# Designing a minibinder against hydroxyisourate hydrolase

The target was hydroxyisourate hydrolase from Episquamata.

Target sequence: MPRNGSQKAVAEEGRSGSPRKCGAGAILLLLVLCSDSQAGWTEEDPRASLTIHALNGLTGRPAAGLPMRLSELEAPNKPWIEILKSATNREGCLDKSSLAPQRLKAGTYKLHFDTGEYWRQQGHTSFYPYVEIVFTITEAERRVHLPLLLSPCSYTTYQGS

Starting binder: EFDLQDLSTEELEELLEEIERIMRENREGKIKHSSRKLSPEEQDYLMLMYMAVRLRLQRRRAQ

This is the structural model for those sequences.
């Protein structure tokens, strides 16, 4: 049995939960040591202007093959200019070899994710036909990291670490 | 390869508690069996997993 919770639970924890703790520990080990699905997540290029980590919220595995486009806003009231059309790789990330995310100038950008197509290919109907995330890169902060959680009925993103 | 869809409600609750514990211990520098802190990427992975498990539990409890 792993030595978690030793601070407060010197005595044996409630027995009602003990059979599943070994299962939970094994699940956690799989999450931390999930080799192929996490490899790109731990090798992020710290110089990249934009990095993305997409997770499939139904399975807990990377959202691989998620079609995406990146566009730049030239100026207010001007059209978006597409600068990248791609898809997430097996790790749910943009490939390190992509040049567009590595060298973005300060400005306003939009990510378009074809979540409808992604979920349809997996046999699910997405409430969201697509998802767009508009964000900024500033002169003071030239790096943006976007974790993205997807499900057929929900999406969540935030500025990651 | 695991799949959250295969976990029982009890297993999801246990996973959530374990994720919370690891994240707390990382902030406090107390991760057992390891002296290293989690990388930012590992922390993001755990945060995404935490949210996925919470959402799945919420949907099951609403049924």
């Amino acid at each position: 049995m792993p030595r978690n919770g030793s601070q407060k639970a010197v005595a044996e924890e409630g027995r009602s939960g003990s059979p599943r703790k070994c299962g939970a520990g094994a699940i956690l080990l799989l999450l931390v040591l999930c080799s192929d699905s996490q490899a790109g997540w731990t090798e992020e290029d710290p110089r990249a202007s934009l990095t993305i980590h997409a997770l499939n919220g139904l399975t807990g595995r990377p959202a691989a093959g998620l079609p995406m486009r990146l566009s730049e806003l030239e100026a207010p009231n001007k059209p978006w200019i597409e600068i990248l059309k791609s898809a997430t790789n097996r790790e749910g990330c943009l490939d390190k070899s992509s040049l567009a995310p590595q060298r973005l100038k300060a400005g306003t950008y939009k990510l378009h994710f074809d979540t409808g197509e992604y979920w349809r290919q997996q046999g699910h109907t997405s409430f969201y036909p697509y998802v767009e995330i508009v964000f900024t890169i500033t002169e003071a902060e030239r790096r943006v990291h976007l974790p993205l959680l997807l499900s057929p009925c929900s999406y969540t993103t935030y500025q990651g670490s | 390869e695991f799949d959250l869809q295969d976990l029982s409600t009890e297993e999801l609750e246990e996973l959530l508690e374990e994720i919370e514990r690891i994240m707390r211990e990382n902030r406090e520098g107390k991760i057992k069996h390891s002296s290293r802190k989690l990388s930012p990427e590992e922390q993001d992975y755990l945060m995404l997993m935490y949210m996925a498990v919470r959402l799945r539990l919420q949907r099951r409890r609403a049924q």

All structures and binding effects described here were computed, and none was measured.

## The binder's loops

The first mutant, K32S, replaced a loop lysine that had no lasting contact with the target. Computed binding was essentially unchanged, so the starting binder remained the best design so far. Ser32 also stayed free, although the binder settled a little differently.

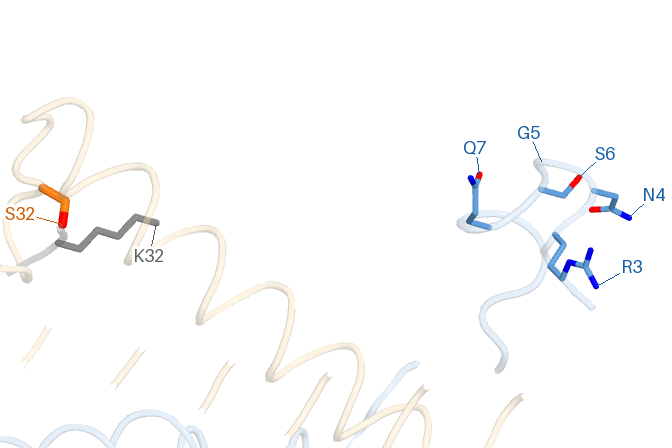
K32S near target Arg3 to Gln7, with the old side chain gray, the new one orange and target residues blue. Throughout, dashed lines are the polar contacts of just the one model drawn; the text counts only contacts that most of the models share.

F2H and Q5T altered the binder's amino-terminal loop, where Phe2 made a backbone hydrogen bond with target Arg61 and Gln5 paired its backbone with that of target Leu58. Computed binding went down, and the pair was dropped. His2 and Thr5 only grazed the target, so a loosened loop was a plausible cause, though neither mutation could be blamed individually.

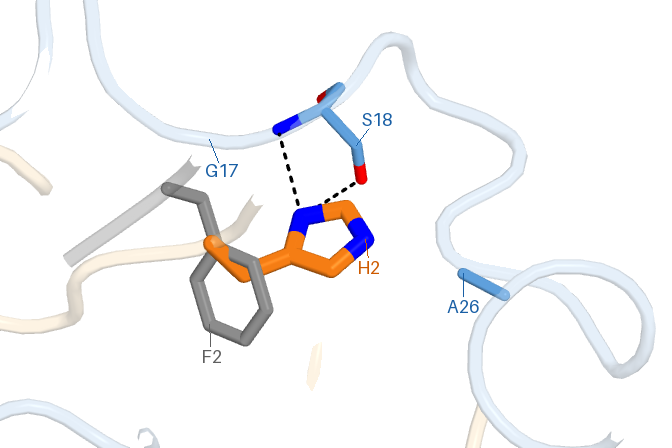
F2H with target Gly17, Ser18 and Ala26, the old binder overlaid on the new pose.

S34V changed a loop serine that held no steady partner on the target. The predicted effect was neutral, and the serine stayed. Valine found no partner either.

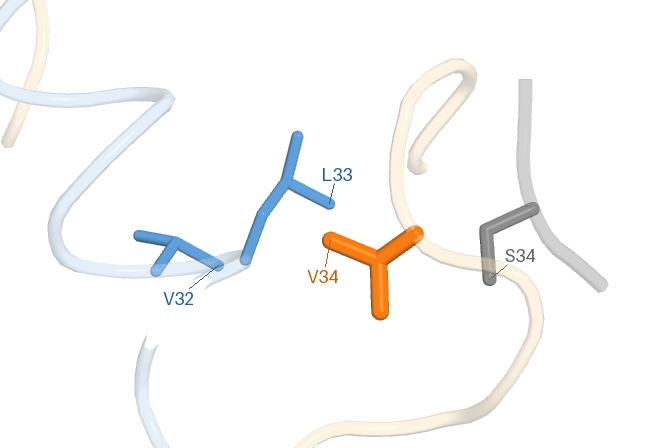
S34V with target Val32 and Leu33, the old binder overlaid on the new pose.

## Helix 2 and the target's strands

K30Q changed a free loop residue, while M51V shortened a helix 2 side chain that rested against target Thr156 and Tyr158. Computed binding held level, and neither was kept. Val51 leaned on target Leu149 instead, perhaps trading one nonpolar contact for another.

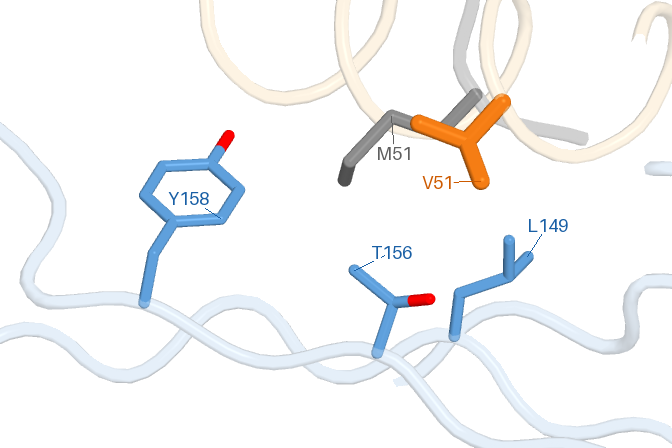
M51V with target Leu149, Thr156 and Tyr158.

The next mutant combined E11Q, away from the target, with L48D. Binder Leu48 had nestled among target Trp41, Leu55, Pro147, Leu148 and Tyr158. The pair was computed to be unfavorable and was discarded. Asp48 hydrogen-bonded to target His53, His145 and Tyr158 but gave up most of the nonpolar packing. Those bonds probably could not repay the cost of stripping water from a carboxylate, although E11Q was not tested separately.

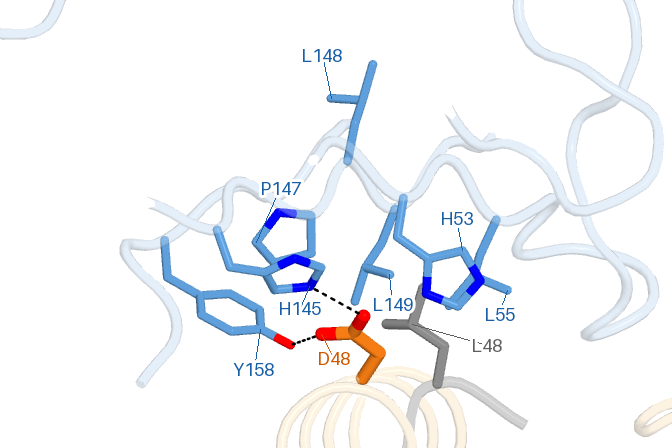
L48D with target His53, Leu55, His145, Pro147 and Tyr158.

P40G and Y45H both lay early in helix 2. Pro40 had brushed target Ser161, and Tyr45 had lain against target Trp41 and Leu55. Computed binding went up, making this the best design so far. His45 contacted target Leu31 and hydrogen-bonded to target His53, while Gly40 still only brushed Ser161. As the binder repositioned, its Asp44 gained contacts with target His145 and Tyr158. The smaller, polar ring may have suited this site, or glycine may have let the helix reseat; the credit could not be divided.

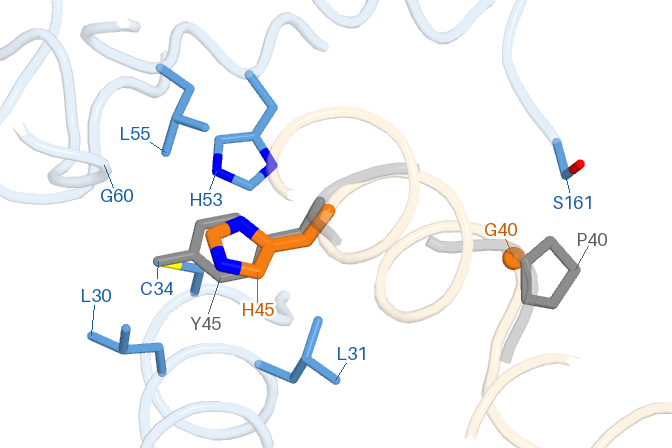
Y45H and P40G with target Leu31, His53, Leu55 and Ser161.

## The binder's termini, helix 1 and position 42

Q5A trimmed a side chain lying against target Leu58, and L15E put a charge in helix 1 where leucine had touched target Ile27. The result was a large predicted loss, and both were rejected. Ala5 scarcely reached Leu58, and Glu15 exchanged the nonpolar contact for a hydrogen bond to the backbone of target Ala24. Either loss of packing might have been responsible.

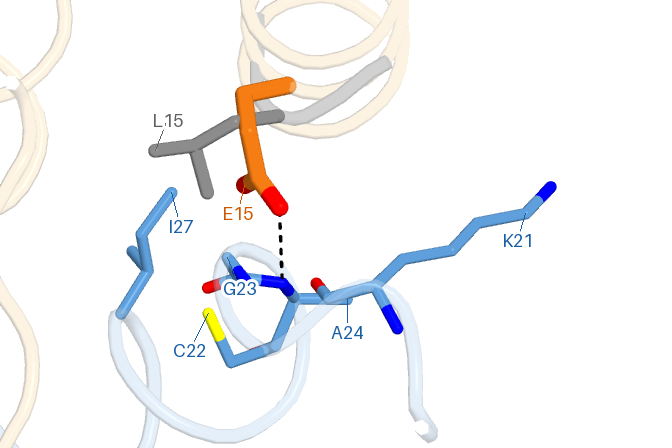
L15E with target Lys21 to Ala24 and Ile27.

E1S removed the salt bridge between the binder's first residue and target Arg61. Computed binding hardly moved, and Glu1 stayed. Ser1 kept only a glancing contact, suggesting that the ion pair was worth little, as is common at a flexible chain end.

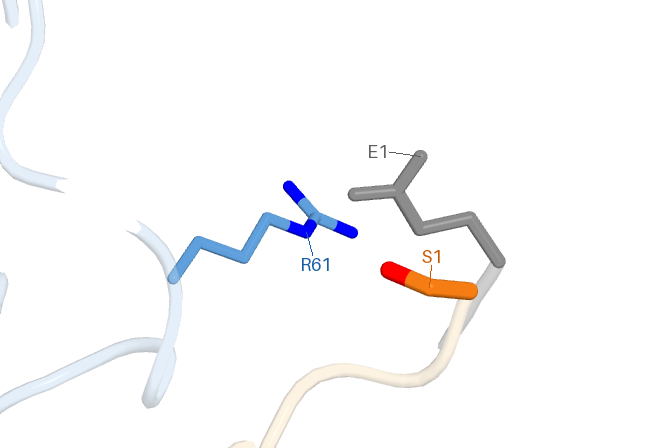
E1S with target Arg61.

E42S changed a helix 2 residue that skimmed target Leu31, and Q63N changed the binder's free last residue. There was no predicted gain or loss, so neither was carried forward. Ser42 formed a hydrogen bond to target Asp36, which may have been no better than one to water.

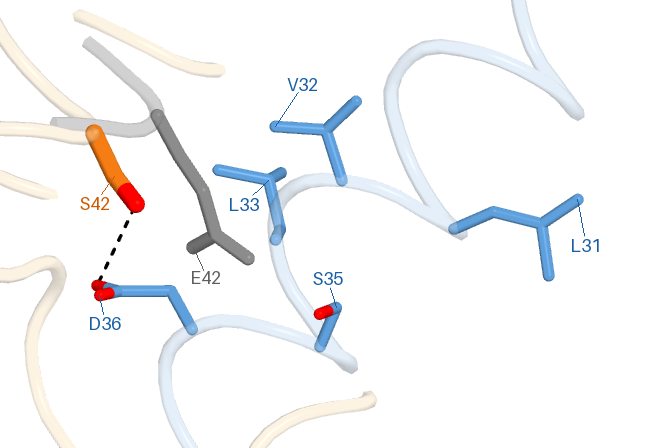
E42S with target Leu31, Val32 and Asp36.

In I22T, a helix 1 isoleucine that just reached target Ala24 became polar. The mutation was computed to be neutral and was set aside. Thr22 touched target Leu28 just as lightly, so there was probably little packing at stake.

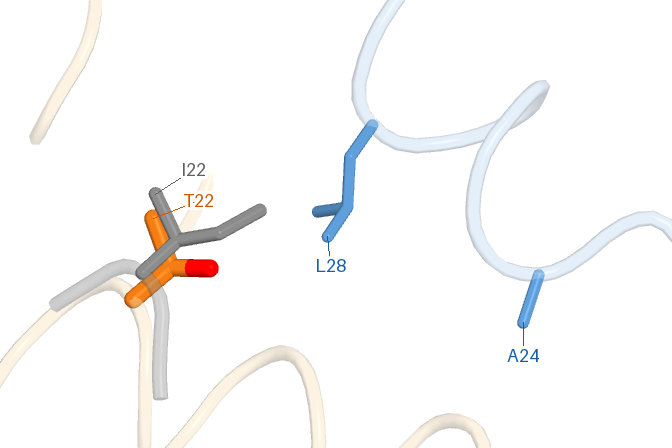
I22T with target Ala24 and Leu28.

## Helix 2 and the surrounding contacts

L48A cut back the binder leucine that, in the best design so far, sat against target Leu55, Pro147, Leu148 and Leu149. Computed binding fell sharply, and leucine was retained. The mutant could not be placed reliably on the target. This single mutation, read alongside the Asp48 mutant, suggested that the patch needed a sizeable nonpolar side chain.

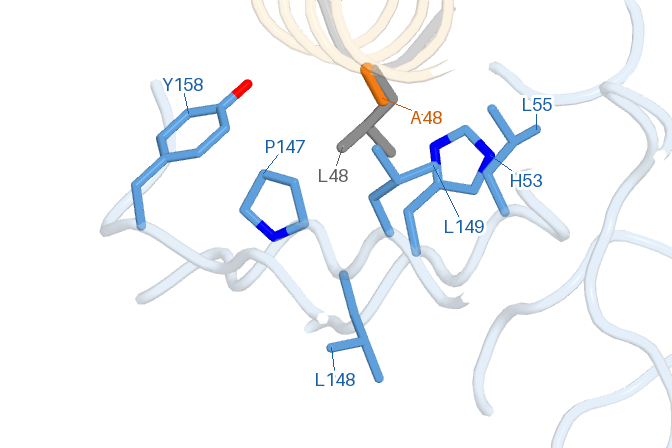
L48A with target Leu55, Pro147, Leu148 and Leu149, the mutant overlaid on the earlier design's pose.

D3N removed the charge from a binder residue resting on target Thr59. Computed binding stayed about the same, and the mutation was not adopted. Asn3 made the same contact, which apparently did not depend on charge.

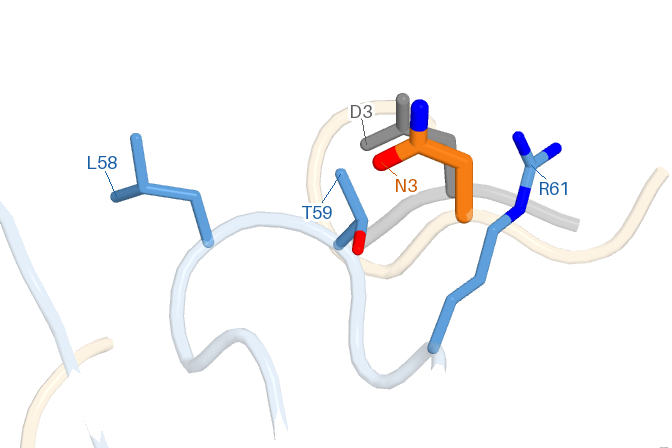
D3N with target Leu58, Thr59 and Arg61.

R21I and D44L made two charged binder residues hydrophobic. Arg21 had only brushed target Ala24. Asp44 had fitted against target His145, Pro147, Tyr158 and Gly160, hydrogen-bonding to Tyr158 and the Ser161 backbone. The pair was computed to be strongly unfavorable and was dropped. No dependable binding arrangement emerged. A leucine side chain cannot accept hydrogen bonds, which made D44L the likelier cause, though R21I could not be excluded.

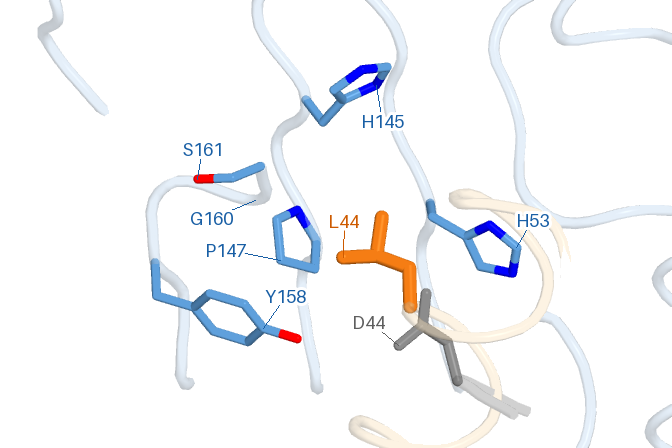
D44L with target His145, Pro147, Tyr158, Gly160 and Ser161.

E42V replaced the binder glutamate that skimmed target Leu31, and A62Q changed a free position at the end of helix 2. Computed binding showed no real change, and neither was kept. Val42 merely grazed target Val32 and Trp41, consistent with a tolerant position on the rim.

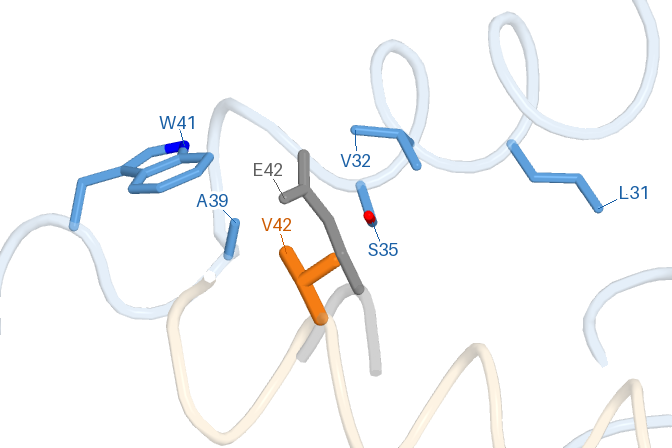
E42V with target Leu31, Val32 and Trp41.

R56N shortened a helix 2 arginine that made only faint contact with target Leu58. A predicted gain followed, and this mutant became the best design so far. Asn56 hydrogen-bonded to the backbone of target Gly57 and Leu58. The helix also resettled, bringing binder Leu55 against Gly57 and binder Arg59 against Leu58. The short amide probably matched the loop's backbone better than a long, flexible arginine did.

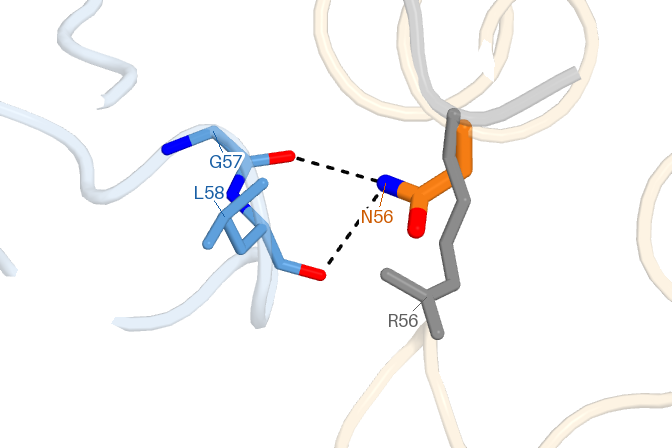
R56N with target Gly57 and Leu58, the old binder overlaid on the new pose.

## The linker and its flanking helices

R21K in helix 1 and S35G in the linker changed residues that had no persistent target contact in the best design so far. The pair was computed to be neutral and was left out. Both new residues likewise stayed clear of the target.

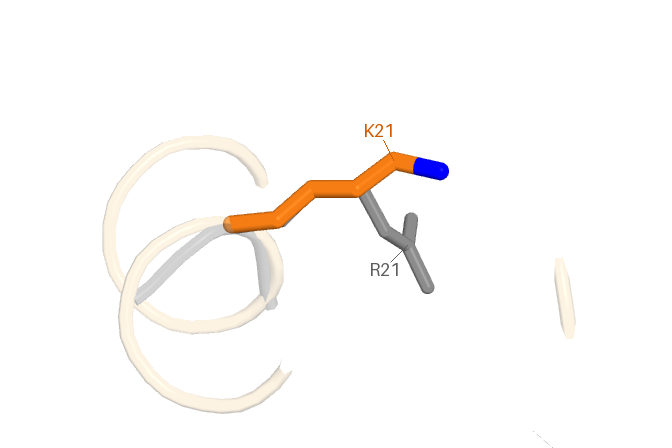
R21K, the old binder overlaid on the new pose, with no target residue near enough to draw.

E1D shortened the binder residue touching target Arg61, while E41K reversed the charge of one that formed a salt bridge with target Arg143. Computed binding remained level, and both glutamates stayed. Asp1 only grazed Arg61, and Lys41 lay against target Trp41, Thr51 and His145. That new packing may have offset the lost salt bridge.

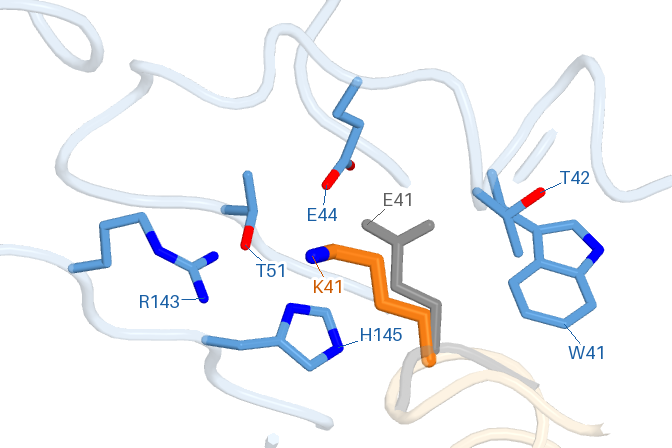
E41K with target Trp41, Thr51, Arg143 and His145, the old binder overlaid on the new pose.

K32P and S34I changed linker positions that lacked stable partners on the target. Predicted binding was much as before, and neither was adopted. Proline and isoleucine made no lasting contacts either, in keeping with the earlier mutants at these sites.

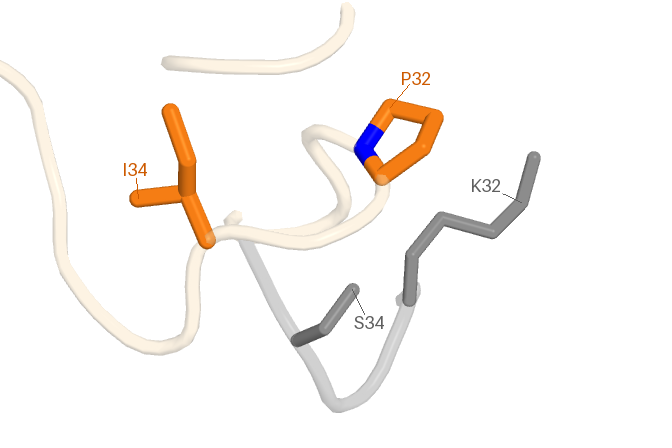
S34I and K32P, the old binder overlaid on the new pose, with no target residue near enough to draw.

## What the target wants from a binder

The best design overall carried P40G, Y45H and R56N. It had better computed binding than the starting binder and a confidently modelled interface.

Final binder: EFDLQDLSTEELEELLEEIERIMRENREGKIKHSSRKLSGEEQDHLMLMYMAVRLNLQRRRAQ

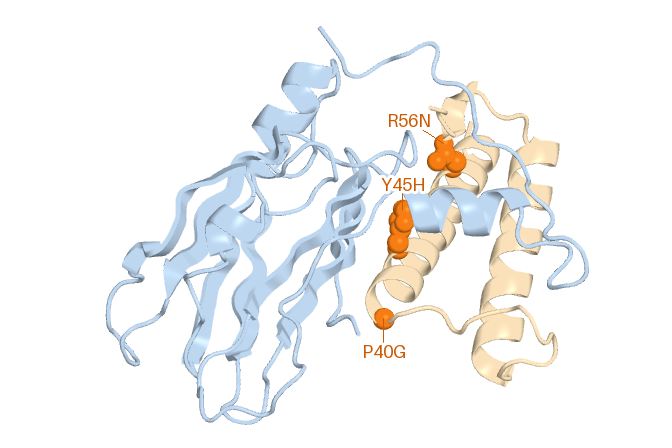
The final complex, with the target pale blue, the binder pale orange and side chains that differ from the start as orange spheres.

The predictions favored a helix with a nonpolar center and short polar side chains on either side. Binder position 48 needed a hydrophobic residue such as leucine against target Leu55 and Pro147 to Leu149. Asparagine at binder position 56 suited the backbone of target Gly57 and Leu58. With less certainty, because they were tested in pairs, the predictions favored binder Asp44 toward target Tyr158 and Ser161, and binder His45, together with Gly40, beside target His53. The binder's amino-terminal loop added contacts along target Leu58 to Arg61.

The predictions argued against shrinking or charging binder Leu48 and, more tentatively, against making Asp44 hydrophobic, shortening Gln5 or charging Leu15. The linker mutations, the substitutions at position 42 and the loss of salt bridges at positions 1 and 41 made little computed difference.